Recognition of a holo-[acyl-carrier-protein] synthase by a nanobody

The target was a holo-[acyl-carrier-protein] synthase from Actinomycetota, an enzyme that attaches the phosphopantetheine arm to acyl carrier proteins. The site lay across several of its strands, a helix and adjoining loops, and the binder was a nanobody of 118 residues. All structures and binding outcomes described here were computed, and none was measured.

Target sequence: MNIRTGIDAVDLPRFRLALQRTPQMSRRLFTDDEVQSVAGRPESLAARFCVKEATMKLLGVGLGAVRFQEIETLRLASGAPVLRLSGTAARLARDCGCVEFALSLTHTKLLAIAHVVALIEG

Starting nanobody: QVQLVESGGGLVQPGGSLRLSCAASGFTVSSNAMTWVRQAPGKGPEWIAVIKVSGNIHRTDSTKGRFTISRDNAKNTLYLQMTSLKPEDTALYYCAKVDVVTTRIAYRGPGTQVTVSS

The two are predicted to dock like this:
């Protein structure tokens, strides 16, 4: 068993402003499920964006290799965050041998940050 | 071939306890995320609990801690310990292998019926 990680952070005021100026950006970055899970709160969406970036780093790919909507952060009934992958992101995770994900998200007024860890078999 | 076979269901009085078993073949239970799901008559499926490869467990709040998922790696078997059973727990219970990448069920068993009634 091996471990892979990815981490990402974004400036919250800048992210919030970008969403305000370009409302269609939310539709490109987030699924309806993601938006509903956080009731549209910008700081929580910024943290989910950080999960997408962190996951791409974990998988060793850049923008264009996967779509942002292929990497979702949802909630279990317990409230715990869970990663859901689809499309190319899912295929890459399987190719890497990912058998479990763990993630943690937090924010301040100025910063959103996420850390994604994968357990790798083989 | 992958197979999951549940057992241990039956009729039980309110307040009773029951231990469901899920015998797996064709894959290793400890190398996969495994879950229990129930489906009551006229309702959609309801996720109960998952045990991950690491042994980490997540449970639905709706059972309020009354149900505990576990596994016995030597027997390649998944368990659901149910306590303080209520009539609303009446359902078909099945185990499943979870695709951790998509969070979707990859394989499931036919299920075992649990009926909680006076």

Residues are numbered sequentially along each chain, without an antibody numbering scheme. In the starting model, the nanobody's CDR2 gathered around target E100: binder K52 lay against it, V53 and S54 hydrogen-bonded to it, and V53 also touched target V99. Binder H58 and framework W47 met target L76. In CDR3, D99 formed a salt bridge with target R94, V100 rested on target V99, and T103 on target R84. Binder V101 sat among target L85, A90, A93 and R94, with its backbone hydrogen-bonded to that of L85. Each candidate was made by mutating the running best, initially this starting design.

The first candidate, V101L/T103E in CDR3, was a poorer predicted binder than the start and was set aside. Leucine kept the backbone bond to target L85, but its side chain left L85 and A90 and reached target F101. Glutamate at 103 added target V82 to the existing contact with R84. Leucine may have fitted beside the helix less neatly than valine, although either mutation could have been responsible.

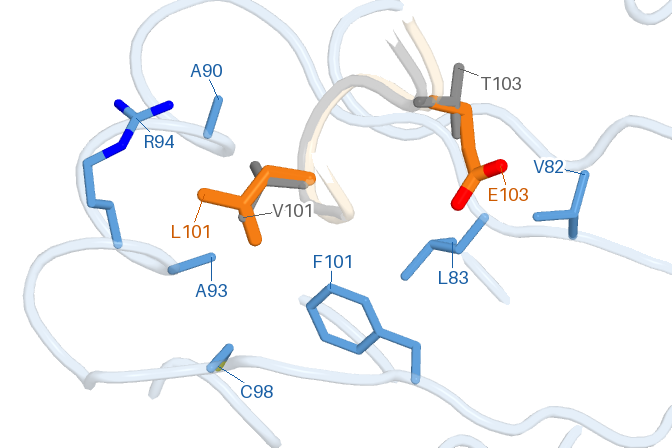
V101L/T103E near target V82, A90, A93, R94 and F101, with old side chains in gray, new ones in orange and target residues in blue. The close-ups each come from a single predicted structure, whose polar contacts are dashed; only those that persist from model to model count as bonds in the text.

With V53K in CDR2, the nanobody was far less likely to bind, by the model. Valine had offered a nonpolar surface to target V99 and a backbone hydrogen bond to E100, whereas the lysine variant could not be placed reliably. A long, charged side chain probably suited this hydrophobic contact badly.

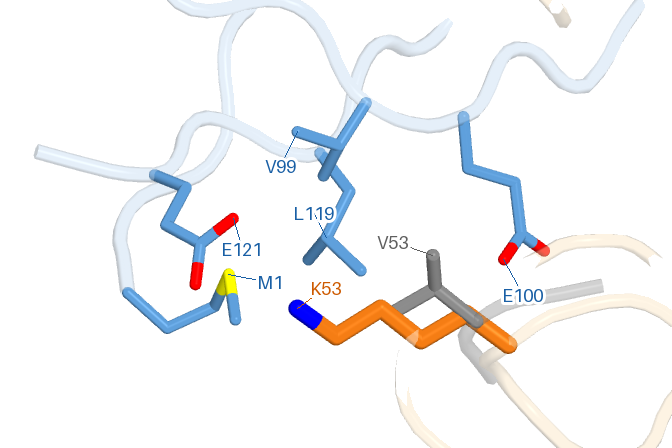
V53K with target V99, E100, L119 and E121.

The modelled interface improved with H58M/T103Q, which became the running best. In CDR2, methionine lay against target L76 as histidine had. In CDR3, glutamine retained the contact with target R84, extended to V82 and hydrogen-bonded to the backbone of L83. Its longer reach and terminal amide plausibly suited this strand, but the effects of the two mutations were not separated.

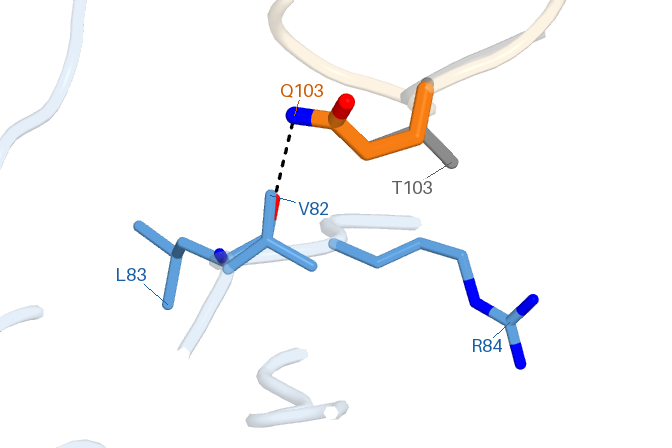
T103Q beside target V82, L83 and R84.

K52E/V53K, both in CDR2, gave a much poorer predicted binder than the running best. Glutamate at 52 still touched target E100, now bringing like charges together. Lysine at 53 found a salt bridge with target E121 but gave up valine's contacts with V99 and L119 and its backbone bond to E100. Repulsion and lost nonpolar contact may both have contributed.

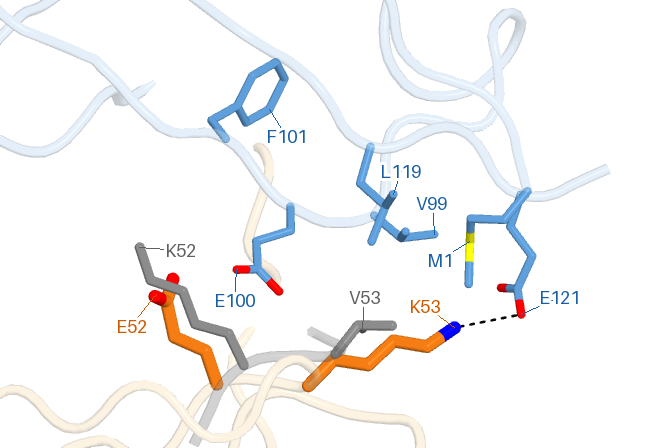
K52E/V53K with target V99, E100, L119 and E121.

R59Q/T102L left the modelled interface about as good as before and was not kept. Position 59 in CDR2 made no lasting contact as either arginine or glutamine. In CDR3, threonine 102 had only grazed target R84, L85 and R94, and leucine settled against R94 without evident benefit to the candidate.

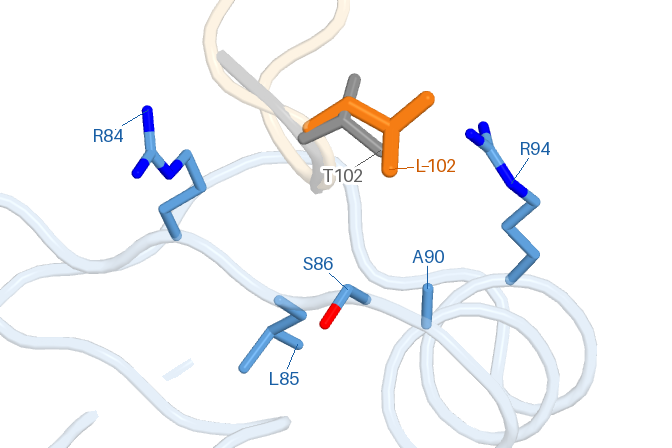
T102L near target R84, L85 and R94.

When S54Y/V101Y placed a tyrosine in both CDR2 and CDR3, the modelled interface deteriorated sharply. No dependable arrangement of the complex emerged. Serine had hydrogen-bonded to target E100, and valine had nestled between target L85 and the helix, so either position may have lacked room for an aromatic ring.

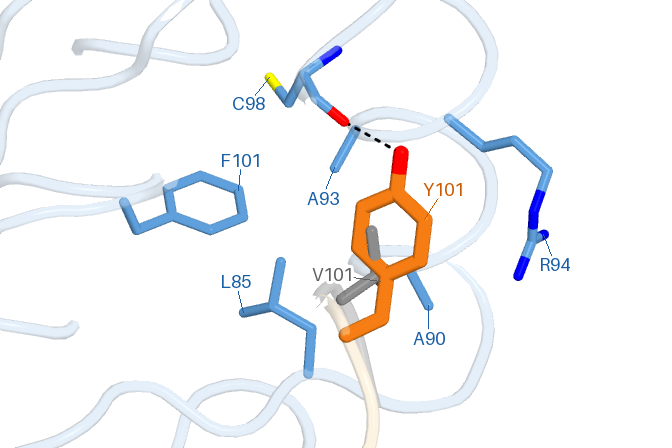
V101Y among target L85, A90, A93 and R94.

S54N/Q103H, in the same loops, was much less likely to bind, by the model, and its position on the target was uncertain. It replaced the serine bonded to target E100 and the glutamine bonded to the backbone of target L83. Asparagine and histidine can also form hydrogen bonds, which suggested that polarity alone was insufficient at one or both positions.

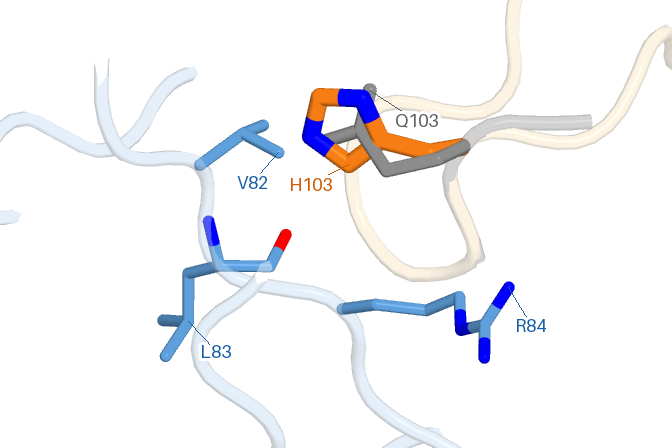
Q103H beside target V82, L83 and R84.

The CDR2 candidate K52R/N56S was neither a better nor a poorer predicted binder, and the running best stood. Arginine lay against target E100 as lysine had and added a salt bridge, while serine 56, like asparagine, only brushed E100. An exposed ion pair often gains little over the same charges in water, which may have applied here.

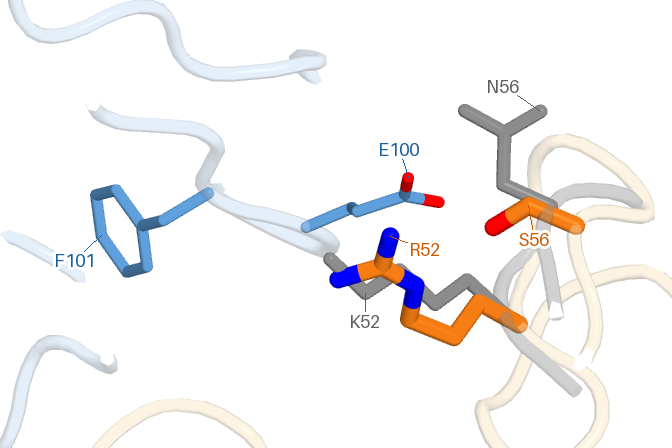
K52R/N56S with target E100 and F101.

V101K alone made a far poorer predicted binder. The model found no convincing placement to succeed the one in which this CDR3 valine met target L85, A90, A93 and R94. Lysine would have brought a positive charge into a largely nonpolar recess bordered by an arginine, and both its length and its charge were plausible liabilities.

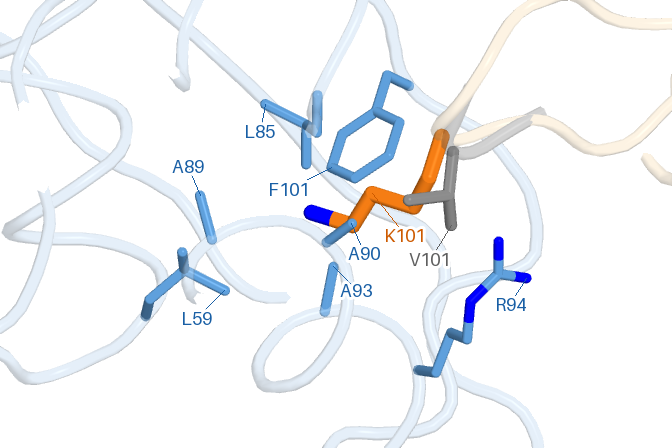
V101K laid onto the earlier design's pose, among target L85, A90, A93 and R94.

M58D in CDR2 made the nanobody more likely to bind, by the model, and was carried forward alongside T103Q. Aspartate touched target L76, just as methionine had. The gain belonged to this single mutation, but the contacts did not explain it.

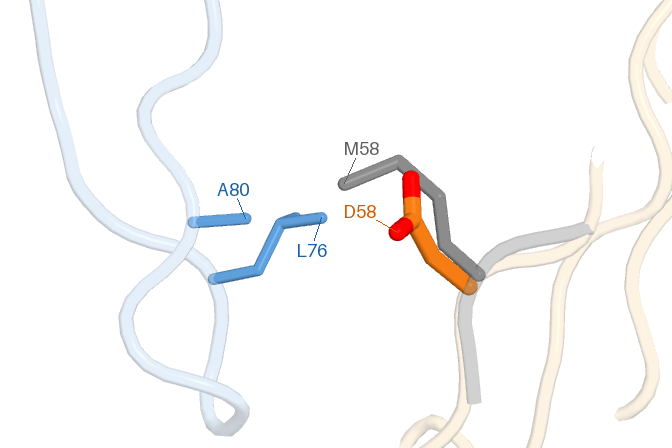
M58D near target L76 and A80.

A33L/K52F, spanning CDR1 and CDR2, produced a better predicted binder and became the running best. Position 33 had no persistent contact before or after. Phenylalanine 52 kept lysine's contact with target E100 and also reached L76, a suitable nonpolar partner for its ring. Meanwhile binder D58 gained hydrogen bonds to the backbone of target A77 and S78 and to the S78 side chain. The pair of mutations may have settled CDR2 so that the carboxylate could engage this loop, although neither was tested alone.

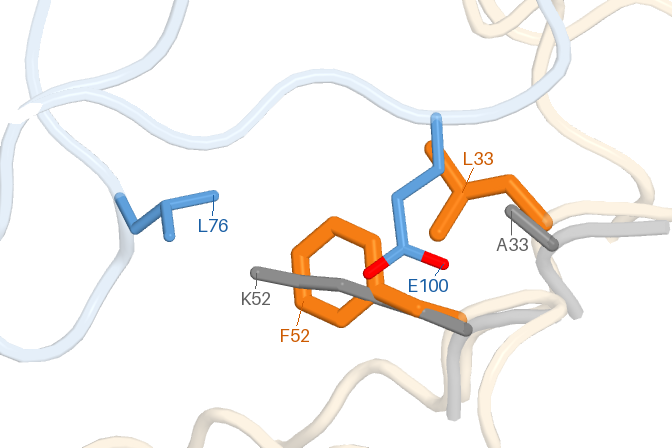
A33L/K52F with target L76 and E100.

After N56R/V100I, the nanobody was about as likely to bind as before, by the model, and neither mutation was retained. In CDR2, arginine turned a glancing contact with target E100 into a salt bridge and hydrogen-bonded to the backbone of target F101. In CDR3, isoleucine touched target F101 as well as V99. Binder V101, however, lost its contact with target A93, so gains and losses may have cancelled.

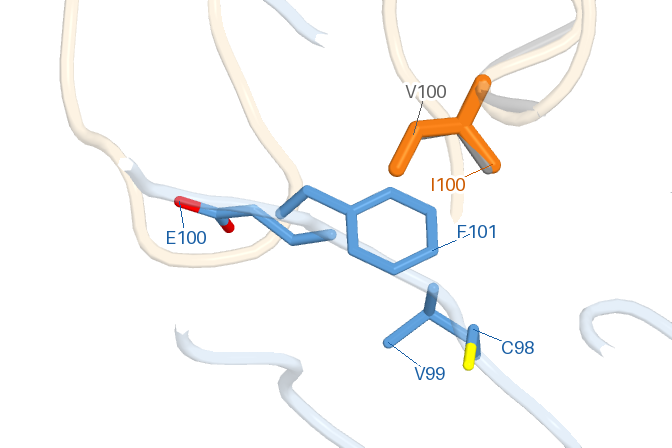
V100I beside target C98, V99, E100 and F101.

The modelled interface deteriorated with T102E in CDR3. Where threonine had scarcely met the target, glutamate lay against R94 and formed a salt bridge with it. Over in CDR2, binder F52 lost target L76, and binder D58 lost its bond to the backbone of target A77. The new ion pair may have shifted the nanobody at the expense of more useful contacts.

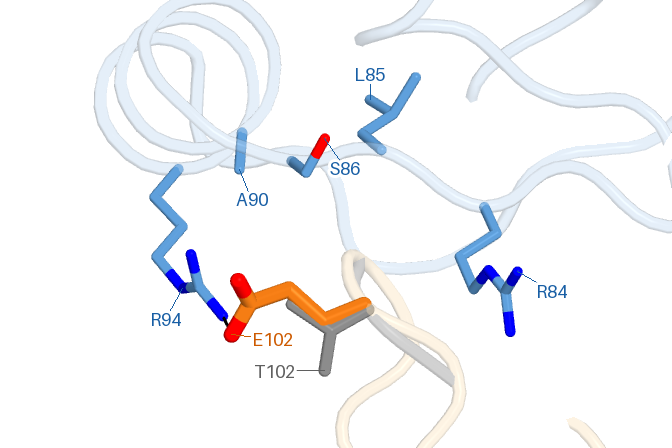
T102E near target R84, L85 and R94.

N56I/T102V was a much poorer predicted binder. Isoleucine in CDR2 lost even asparagine's faint contact with target E100, and valine in CDR3 stayed at the margin of the interface, like threonine. The clearer changes lay elsewhere: binder F52 parted from target L76, and binder D58 from the backbone of target A77 and S78. Peripheral residues thus appeared able to influence how CDR2 was seated.

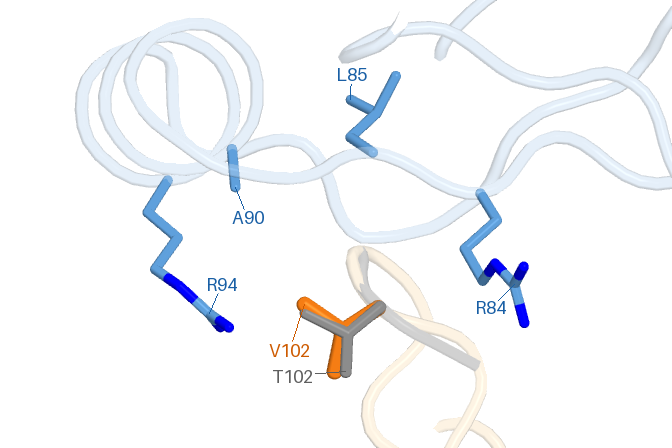
T102V with target R84, L85, A90 and R94.

Combining CDR2 and CDR3 mutations in D58S/V101K left the nanobody far less likely to bind, by the model, with no trustworthy bound geometry. It removed both the carboxylate that held target A77 and S78 and the valine beside the target helix. Because V101K alone had been so damaging in an earlier background, the result said little about serine at 58.

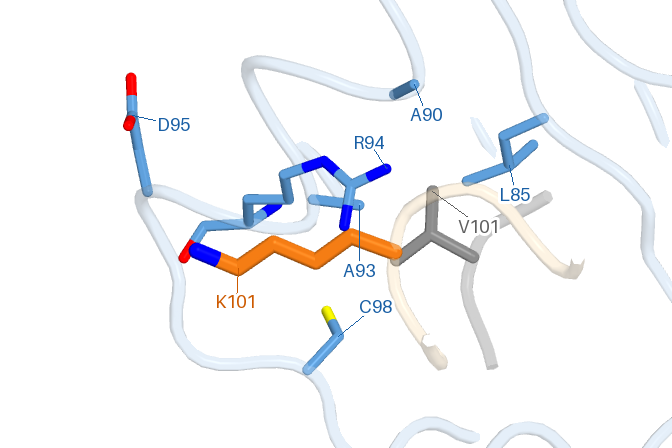
V101K laid onto the earlier design's pose, near target L85, A90, A93 and R94.

D58E gave a comparable predicted binder, and aspartate stayed in the running best. Glutamate kept the contact with target L76 and the hydrogen bond to the S78 side chain and reached A80, but it lacked the bonds to the loop's backbone. Binder W47 took over from F52 against target L76. This CDR2 position seemed to accept either acid, with some rearrangement around it.

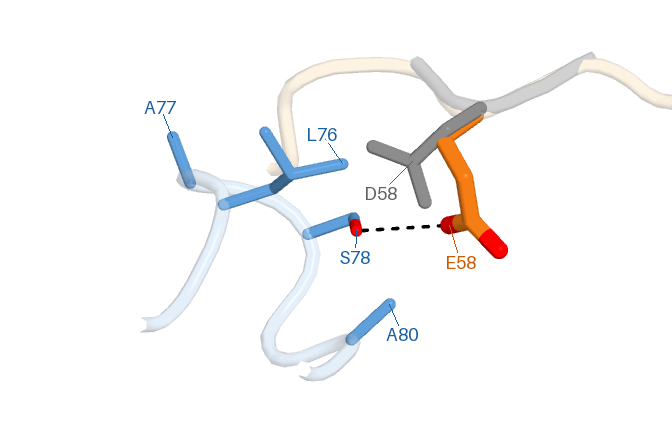
D58E beside target L76, A77, S78 and A80.

With D99Y/V101L in CDR3, the modelled interface deteriorated greatly, and the nanobody could not be positioned with confidence. Tyrosine could not reproduce aspartate's salt bridge with target R94, and leucine enlarged the side chain that had fitted against target L85 and the helix. Leucine had already appeared in a poorer candidate, so the cost of losing the salt bridge remained unresolved.

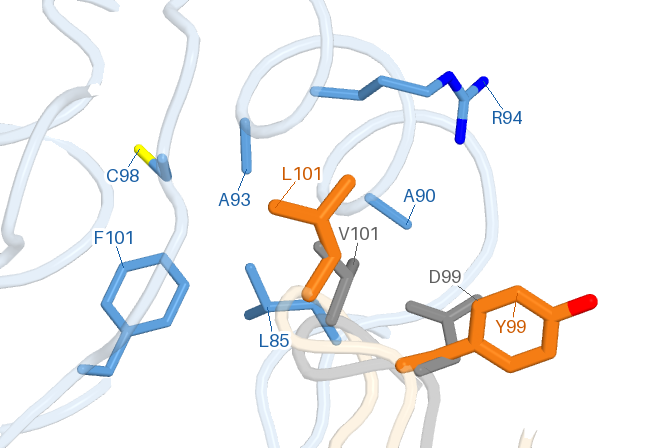
D99Y/V101L with target L85, A90, A93 and R94.

F52L/D58A in CDR2 yielded a far poorer predicted binder, for which no reliable complex was obtained. Leucine replaced the ring that had spanned target L76 and E100, and alanine had no side-chain group to hydrogen-bond with target A77 and S78. Either loss, or both together, could have unseated the loop.

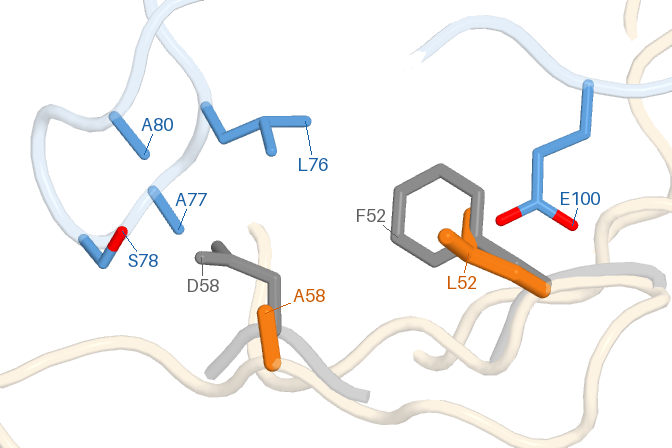
F52L/D58A laid onto the earlier design's pose, with target L76, A77, S78 and E100.

The best design overall was the candidate that introduced A33L/K52F. It differed from the start by A33L/K52F/H58D/T103Q, having reached aspartate at 58 by way of methionine. It was a far better predicted binder than the starting nanobody, and its interface was modelled with confidence.

Final nanobody: QVQLVESGGGLVQPGGSLRLSCAASGFTVSSNLMTWVRQAPGKGPEWIAVIFVSGNIDRTDSTKGRFTISRDNAKNTLYLQMTSLKPEDTALYYCAKVDVVTQRIAYRGPGTQVTVSS

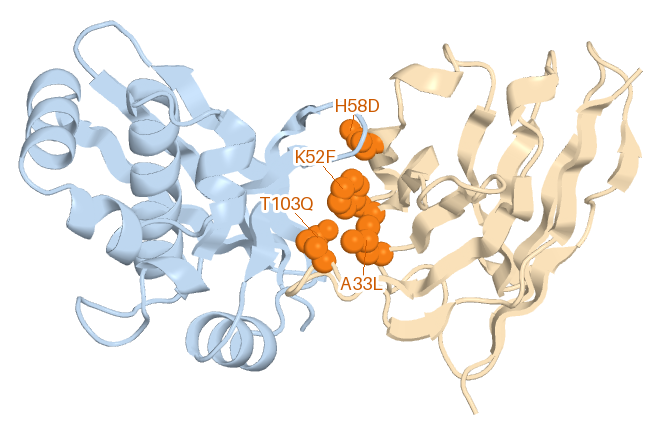
The whole final complex, with the target in pale blue, the binder in pale orange and the side chains that differ from the start as orange spheres.

Against this target, the predictions favored an interface shared between CDR2 and CDR3. In CDR2, they favored phenylalanine at 52 spanning target L76 and E100, a compact nonpolar valine at 53 against target V99, serine at 54 hydrogen-bonded to target E100, and an acidic residue at 58 facing the target's A77 and S78 loop. In CDR3, they favored aspartate at 99 paired with target R94, an aliphatic residue at 100 against target V99, valine at 101 between target L85 and the helix, and glutamine at 103 along target V82 and R84. Single mutations supported the choices at 53, 58 and 101. The others, like leucine at 33, rested on paired changes and were less certain.

The predictions argued against lysine at binder position 53 or 101, and every candidate with a larger side chain at 54 or 101 fared worse. They also gave no reason to replace the lightly engaged N56 and T102, or to pursue extra salt bridges, since no candidate that added one improved. What they favored was a close fit of small side chains, with the contacts of CDR2 to target L76, A77 and S78 left intact.